The target was a bacterial Ig-like domain-containing protein from Bacillota. Its binding site comprised an exposed strand edge, the adjoining sheet surface and the surrounding loops.

Target sequence: MRKWISAAAVGMALMALVSCGKSDHFDPNTLEQSTVGELSSDVTMRLSQEEFRSVPSELSLVITNHTGEEYTYGSEYHLEVYLDDQWYILPAEEELYFTSIGVMLQPDGINSENIAPEEYREHLPAGHYRVVKEFYGAGGEITAAAEFSISE

The starting design was an 89-residue minibinder: MDRLDIKKKEAHKLLRELAAELRKEIPGVELNIAAPNPKGNEKPLPPPEHMIVTIKLPEDDEELKEKAKKITRKFLRKQGFNKVIIEVQ

A model of the two together, with the target as the first chain:
């Protein structure tokens, strides 16, 4: 039985969280929509903490390779913000430079790194966000993300 | 020839190829490559004049460290990278 209502109810719960966290600071008309397509299930990311009252100065990111394939990646990441049922690219306040350009992620391996979202933007309004990174394997580039929320 | 600017895709390809060369002699080795001129949100450092290649060995063995350094330097020089700091852990 195909039930649109059940999917909508789950979506509404997520939308309600995003709506409650919506900020006057971000206007979707001033931001570019995310170009990220399907996120990979082969490499996944998790943050050590996913709920904050303000942008964290330091945040641990755990990266898991669920495959027998080796990947490489760098320290580069970007942030996106969830507005009106879509992800938008959140530009850094100033140009960021990332020094680690090649780190190995072993088959079935787990890596961790620290990021500093406060350096990306000194202030983030209440809302729903994600960290986005690219990973490179023999089959090409894949994308993973990790979500977090900032509350009032 | 000394290549200081390396594109992201080229860096990842180089890393995989070097790892393959090292693993012929030293299974289980891990690598990373850092840019010679820091970019990003990491702590400010003086710009490095050299690309830094860090090699993590599966065991702490001085003969193995010297072997890893020799293989790595030979490989990188063949690819045109002469300003490289090689660190073995």
């Amino acid at each position: 039985m195909r039930k649109w209502i059940s999917a909508a109810a789950v979506g509404m719960a997520l939308m309600a969280l995003v709506s409650c966290g919506k900020s006057d600071h971000f206007d979707p008309n001033t931001l570019e929509q995310s170009t990220v397509g399907e996120l990979s299930s082969d490499v996944t990311m998790r943050l050590s903490q996913e709920e904050f009252r303000s942008v964290p100065s330091e945040l641990s990111l755990v990266i898991t390779n669920h495959t027998g394939e080796e990947y490489t990646y760098g320290s580069e990441y970007h942030l996106e913000v969830y507005l009106d049922d879509q992800w938008y690219i959140l530009p850094a306040e100033e140009e960021l430079y990332f020094t680690s350009i090649g780190v190995m992620l072993q088959p079935d391996g787990i890596n961790s790194e620290n990021i500093a979202p406060e350096e990306y933007r000194e202030h983030l309004p209440a809302g729903h966000y994600r960290v986005v990174k690219e990973f490179y394997g023999a089959g090409g580039e894949i994308t993973a993300a990790a979500e977090f929320s900032i509350s009032e | 020839m000394d290549r200081l600017d390396i594109k992201k895709k080229e860096a990842h390809k180089l890393l995989r190829e070097l790892a393959a060369e090292l693993r012929k002699e030293i299974p289980g080795v891990e690598l990373n490559i850092a840019a010679p001129n820091p970019k990003g949100n990491e702590k400010p450092l003086p710009p490095p004049e050299h690309m830094i290649v860090t090699i993590k060995l599966p065991e702490d063995d001085e003969e193995l460290k010297e072997k890893a350094k020799k293989i790595t330097r030979k490989f990188l020089r063949k690819q045109g990278f002469n300003k490289v700091i090689i660190e073995v852990q």

All structures and effects were computed rather than measured, with each effect taken from a comparison of interface scores between predicted complexes.

In the starting model, binder I33 and A35 formed backbone hydrogen bonds along the target segment from T99 to G102, and binder L31 rested against target M104. The binder's first helix lay alongside, with H12 contacting target T72, Y73 and Y136, while K8 and R23 formed salt bridges to target E76 and E70, respectively. Each mutant was built on and compared with the best design so far, termed the baseline. All substitutions were in the binder.

L31E was predicted to weaken binding and was discarded. The leucine, in the first strand, had made a hydrophobic contact with target M104, whereas the mutant could not be placed reliably on the target. A carboxylate was probably a poor partner for the nonpolar methionine.

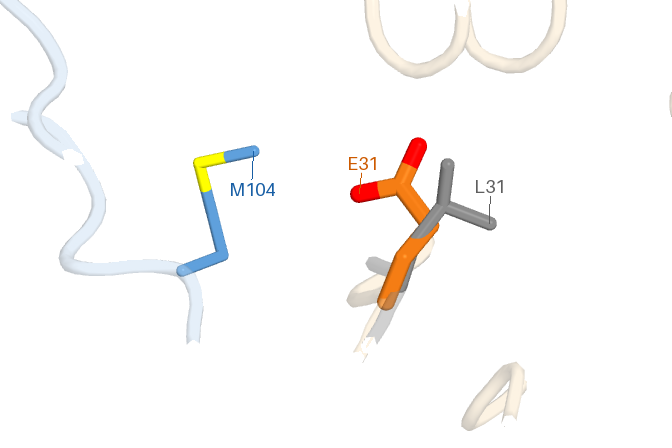
L31E beside target M104, with the old side chain in gray, the new one in orange and the target in blue. Only one of the repeated predictions is pictured each time, with dashes for its possible hydrogen bonds; only those that persist from model to model count as bonds in the text.

I6V left predicted affinity essentially unchanged, and the baseline stood. The loop isoleucine had only grazed target I101, and valine made no consistent contact, so shortening the side chain apparently sacrificed little.

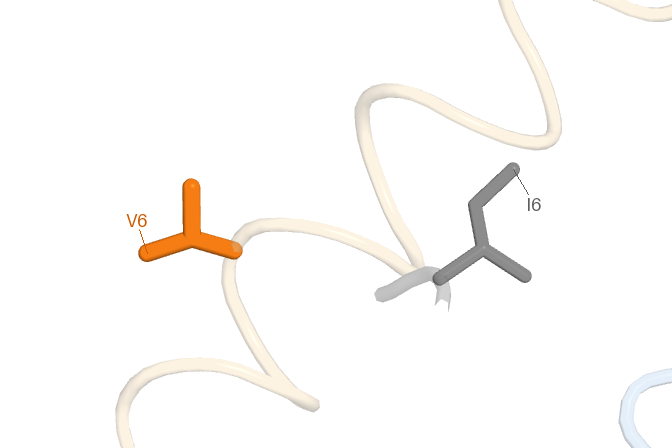
I6V, with the previous binder superimposed on the new pose and no target residue close enough to draw.

The predicted effect of E42P was neutral, so it was not adopted. Neither residue engaged the target consistently, and this loop position seemed to tolerate both loss of charge and a more restricted backbone.

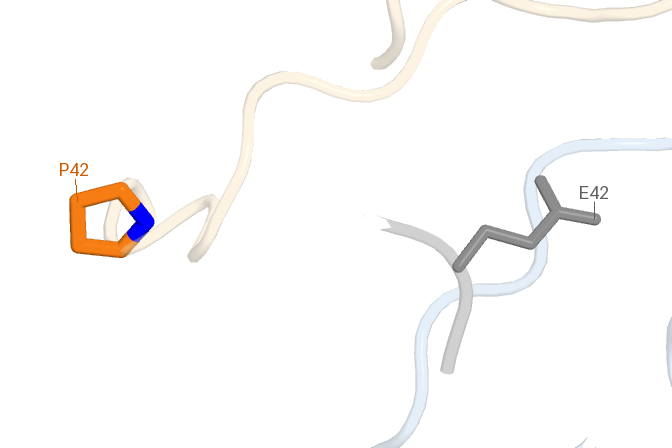
E42P, with the previous binder overlaid on the new pose and no target residue within range.

H12I+E30L was about level with the baseline by the score and was not retained. In the first helix, isoleucine preserved the contacts with target T72, Y73 and Y136 but lost the hydrogen bond to T72. In the first strand, L30 touched target M104 as well as Q106, and the binder shifted on the target. The added nonpolar contact may have offset the lost bond, but neither substitution was examined alone.

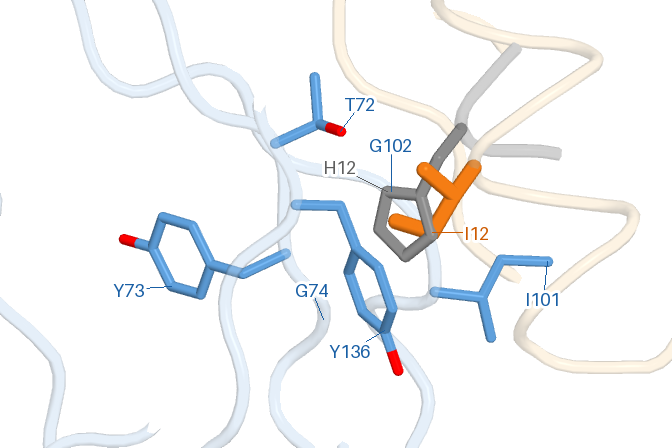
H12I among target T72, Y73, I101 and Y136.

With H12K, predicted affinity fell, and histidine was kept. The defined contacts of the ring with target T72, Y73 and Y136 gave way to an uncertain binding mode. A flexible, charged lysine was probably ill suited to this partly aromatic patch.

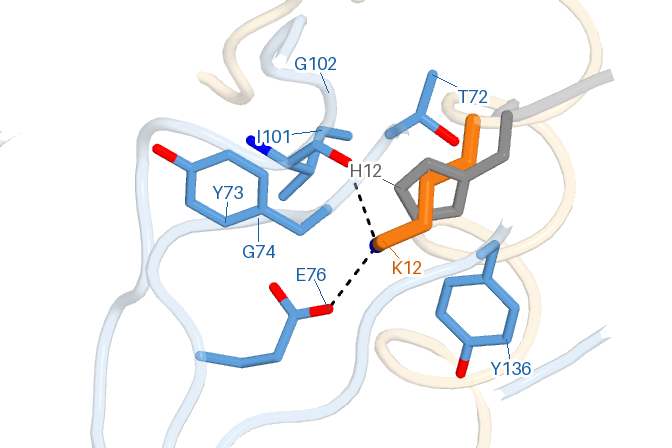
H12K with target T72, Y73, E76, I101 and Y136.

K39M+G40M was predicted to strengthen binding and became the baseline. In the binder loop, K39 had lain against target Y97 and G40 had brushed it, yet neither methionine held a consistent target contact in this model. Binder P38 also lost its contact with target T99. The contacts therefore did not explain the gain, which could not be assigned to either substitution alone.

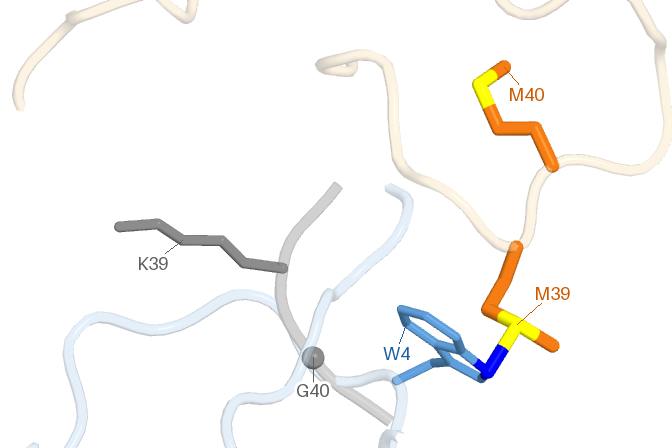
K39M+G40M near target W4, with the previous binder superimposed on the new pose.

The modelled interaction became weaker with A34E+M39Y, and the pair was dropped. At the end of the first strand, E34 remained in marginal contact with target T99, S100 and I101, as alanine had been. In the loop, Y39 gained contacts with target R2 and Y97. A charge beside the paired backbones or a bulky ring in the loop could have been responsible, but their effects were not separated.

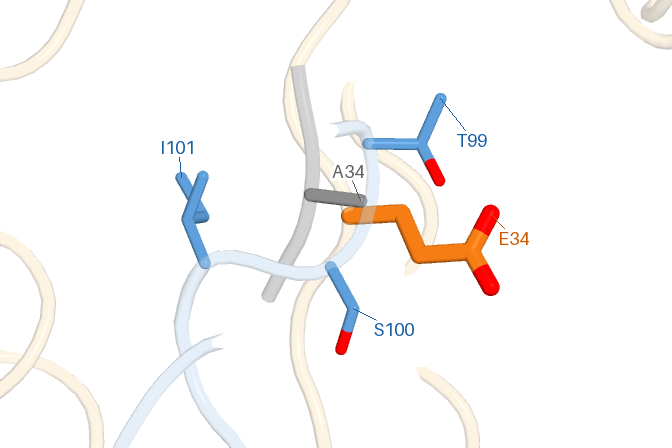
A34E alongside target T99, S100 and I101.

A34S had a positive predicted effect and joined the two methionines in the baseline. Like alanine, serine only skimmed target T99, S100 and I101, while binder L15 lost a contact with target M104. A small hydroxyl group may have suited the polar threonine and serine nearby, although no new hydrogen bond appeared to account for the gain.

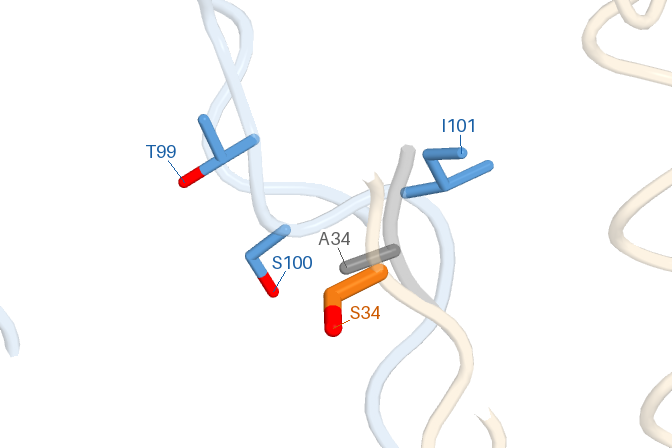
A34S alongside target T99, S100 and I101.

H12N was inferior by the score and was set aside. Asparagine retained the hydrogen bond to target T72 and the contacts with Y73 and Y136, and it added hydrogen bonds to the target backbone at Y73 and I101. Elsewhere the helix gained contacts, although binder A19 parted from target M104. The additional bonds thus brought no net benefit, perhaps because the smaller amide filled the site less well than the histidine ring.

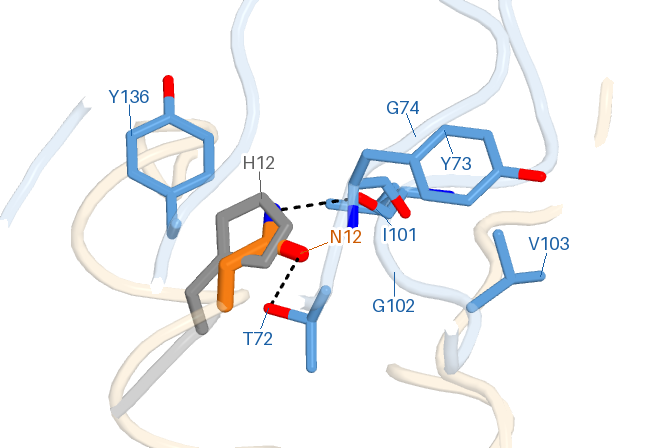
H12N surrounded by target T72, Y73, I101, G102 and Y136.

Predicted affinity fell sharply with P38N, which was rejected. The loop proline had rested against target Y97 in the baseline, whereas the mutant had no dependable placement. Asparagine may have favored a loop conformation that fitted the target poorly, but the uncertain structure left the cause unresolved.

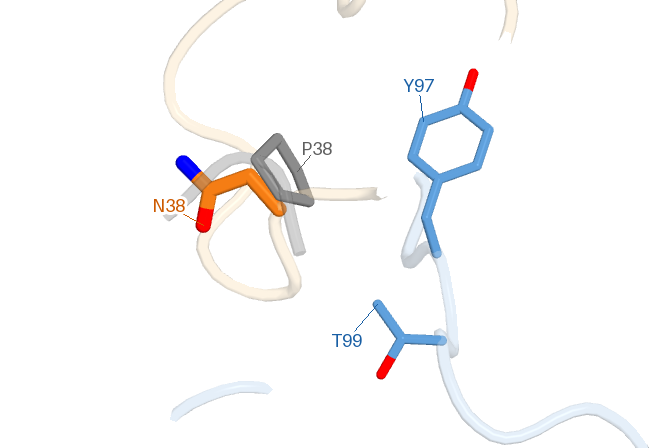
P38N next to target Y97 and T99.

For K8R, the predicted effect was negative, and lysine stayed. From the first helix, lysine had formed salt bridges with target E76 and E134. Arginine kept only the bridge to E76 and leaned against target Y136. Charge alone was evidently insufficient, and the broader guanidinium group may have fitted less well between the two carboxylates.

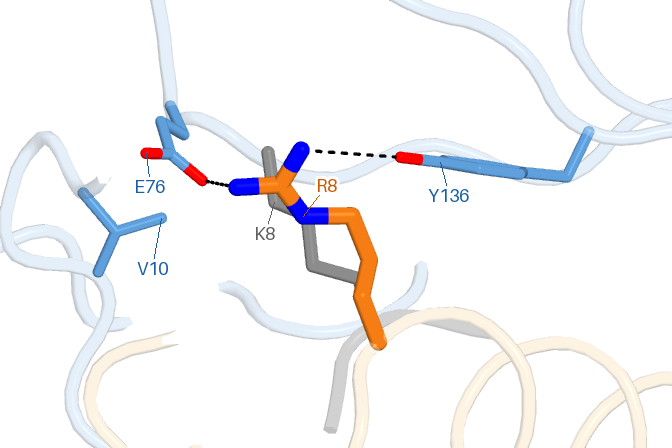
K8R with target V10, E76 and Y136, with the previous binder overlaid on the new pose.

A35G was predicted to weaken binding greatly and was not carried forward. This residue, just beyond the first strand, kept its backbone hydrogen bond to target T99, so the contacts offered no direct explanation. Removing the methyl group may have loosened the backbone where it paired with the target, or reduced nonpolar cover near target I101.

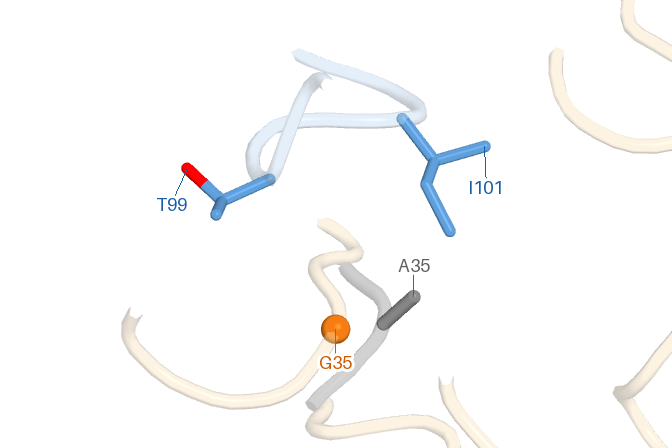
A35G beside target T99 and I101.

H12R made the modelled interaction much weaker, leaving the baseline in place. Where histidine had fitted against target T72, Y73 and Y136, arginine yielded no trustworthy arrangement of the complex. Together with H12K, this suggested that the site accommodated long cationic side chains poorly, despite the nearby target E76.

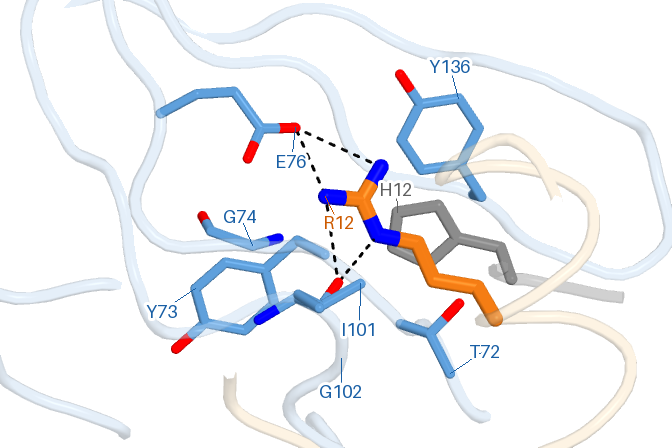
H12R with target T72, Y73, E76, I101 and Y136.

R16D+I33L was markedly inferior by the score and was discarded. R16, in the first helix, had lightly touched target T72, Y136 and G137. I33, in the first strand, had paired with the backbone of target I101 and G102 and contacted the I101 side chain. The mutant could not be positioned with confidence. Loss of a β-branched residue may have destabilized the strand, or aspartate may have disturbed the helix, and the two possibilities could not be distinguished.

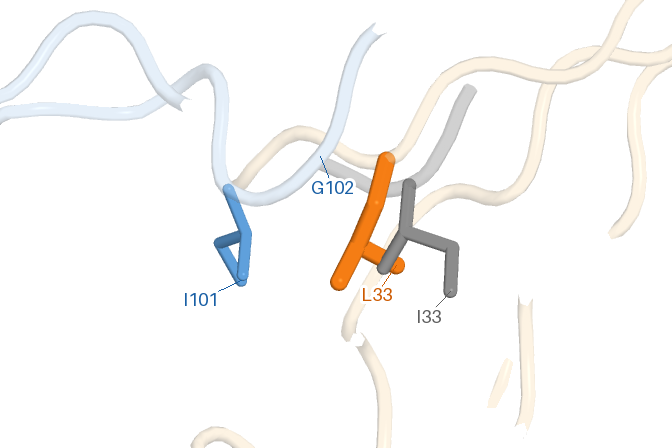
I33L beside target I101 and G102, with the mutant superimposed on the earlier pose.

With P38G, predicted affinity rose substantially, and this mutant became the baseline. The proline contact with target Y97 was replaced by glancing contacts with Y97, F98 and T99. In the helix, binder K9 gained a contact with target Y136 and a salt bridge to E141, and binder H12 gained a hydrogen bond to the target I101 backbone. Binder K8 lost its bridge to target E134, and binder N37 its contact with target T99. Since asparagine had fared badly here, the benefit probably came from the small size or backbone freedom of glycine rather than simply from removing proline.

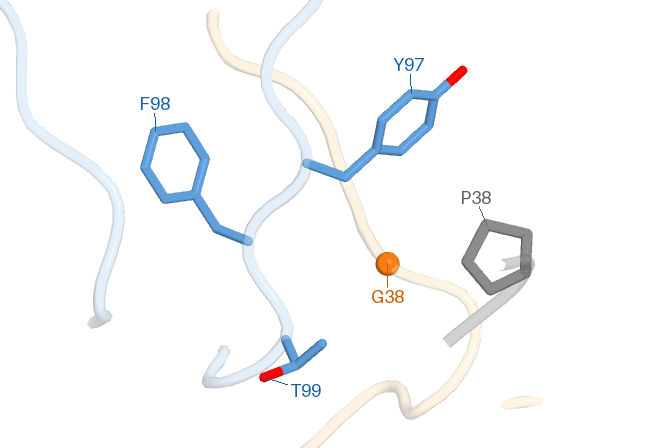
P38G with target Y97, F98 and T99, with the previous binder overlaid on the new pose.

Q89E made no appreciable difference to the modelled interaction and was not kept. Neither side chain at this C-terminal position in the third strand made a lasting target contact, so the added charge was presumably too remote to matter.

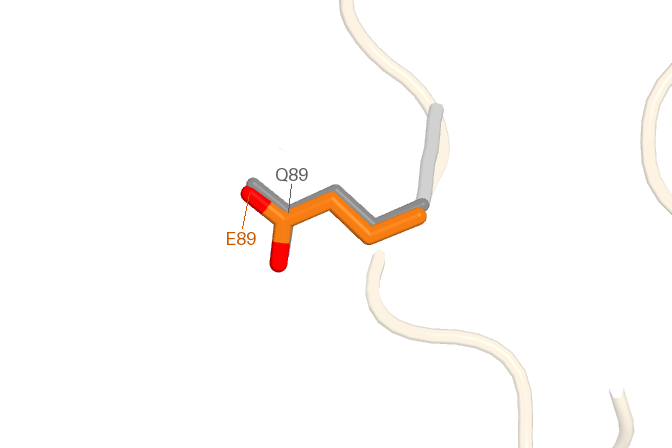
Q89E, with no target residue near enough to be shown.

The best design overall carried A34S+P38G+K39M+G40M. It was far superior to the starting design by the score, and its interface was predicted with confidence.

Final sequence: MDRLDIKKKEAHKLLRELAAELRKEIPGVELNISAPNGMMNEKPLPPPEHMIVTIKLPEDDEELKEKAKKITRKFLRKQGFNKVIIEVQ

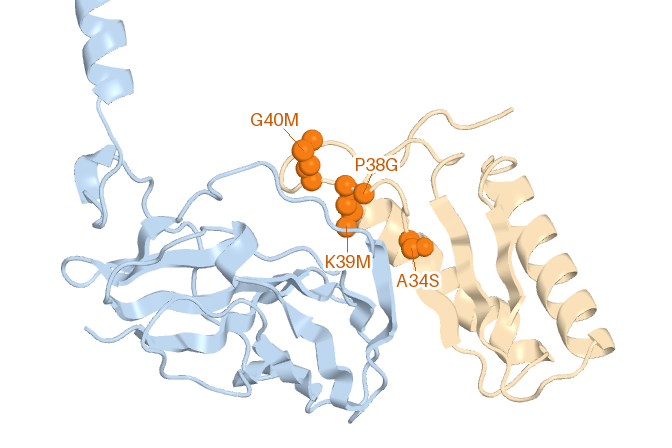
The final complex, with the target in pale blue, the binder in pale orange and the side chains that differ from the start as orange spheres.

Overall, the predictions favored a binder that paired its backbone with target T99, I101 and G102 through I33 and A35, and covered target I101 and M104 with nonpolar side chains such as I33 and L31. On the helix, they favored histidine at position 12 against target T72, Y73 and Y136, although isoleucine was tolerated together with E30L. Lysine was preferred to arginine at position 8, opposite target E76, while binder K9 and R23 complemented target E141 and E70 but were never varied. Serine was favored at position 34 and glycine at 38, followed by the methionine pair. In the final model, binder M39 paired with the target F98 backbone and contacted F98 and I101, and binder M40 lay against target E95 and Y97.

The predictions disfavored glutamate at binder position 31, lysine, arginine or asparagine at 12, glycine at 35 and asparagine at 38, as well as the combinations A34E+M39Y and R16D+I33L. The substitutions at the peripheral positions 6, 42 and 89 offered no predicted advantage.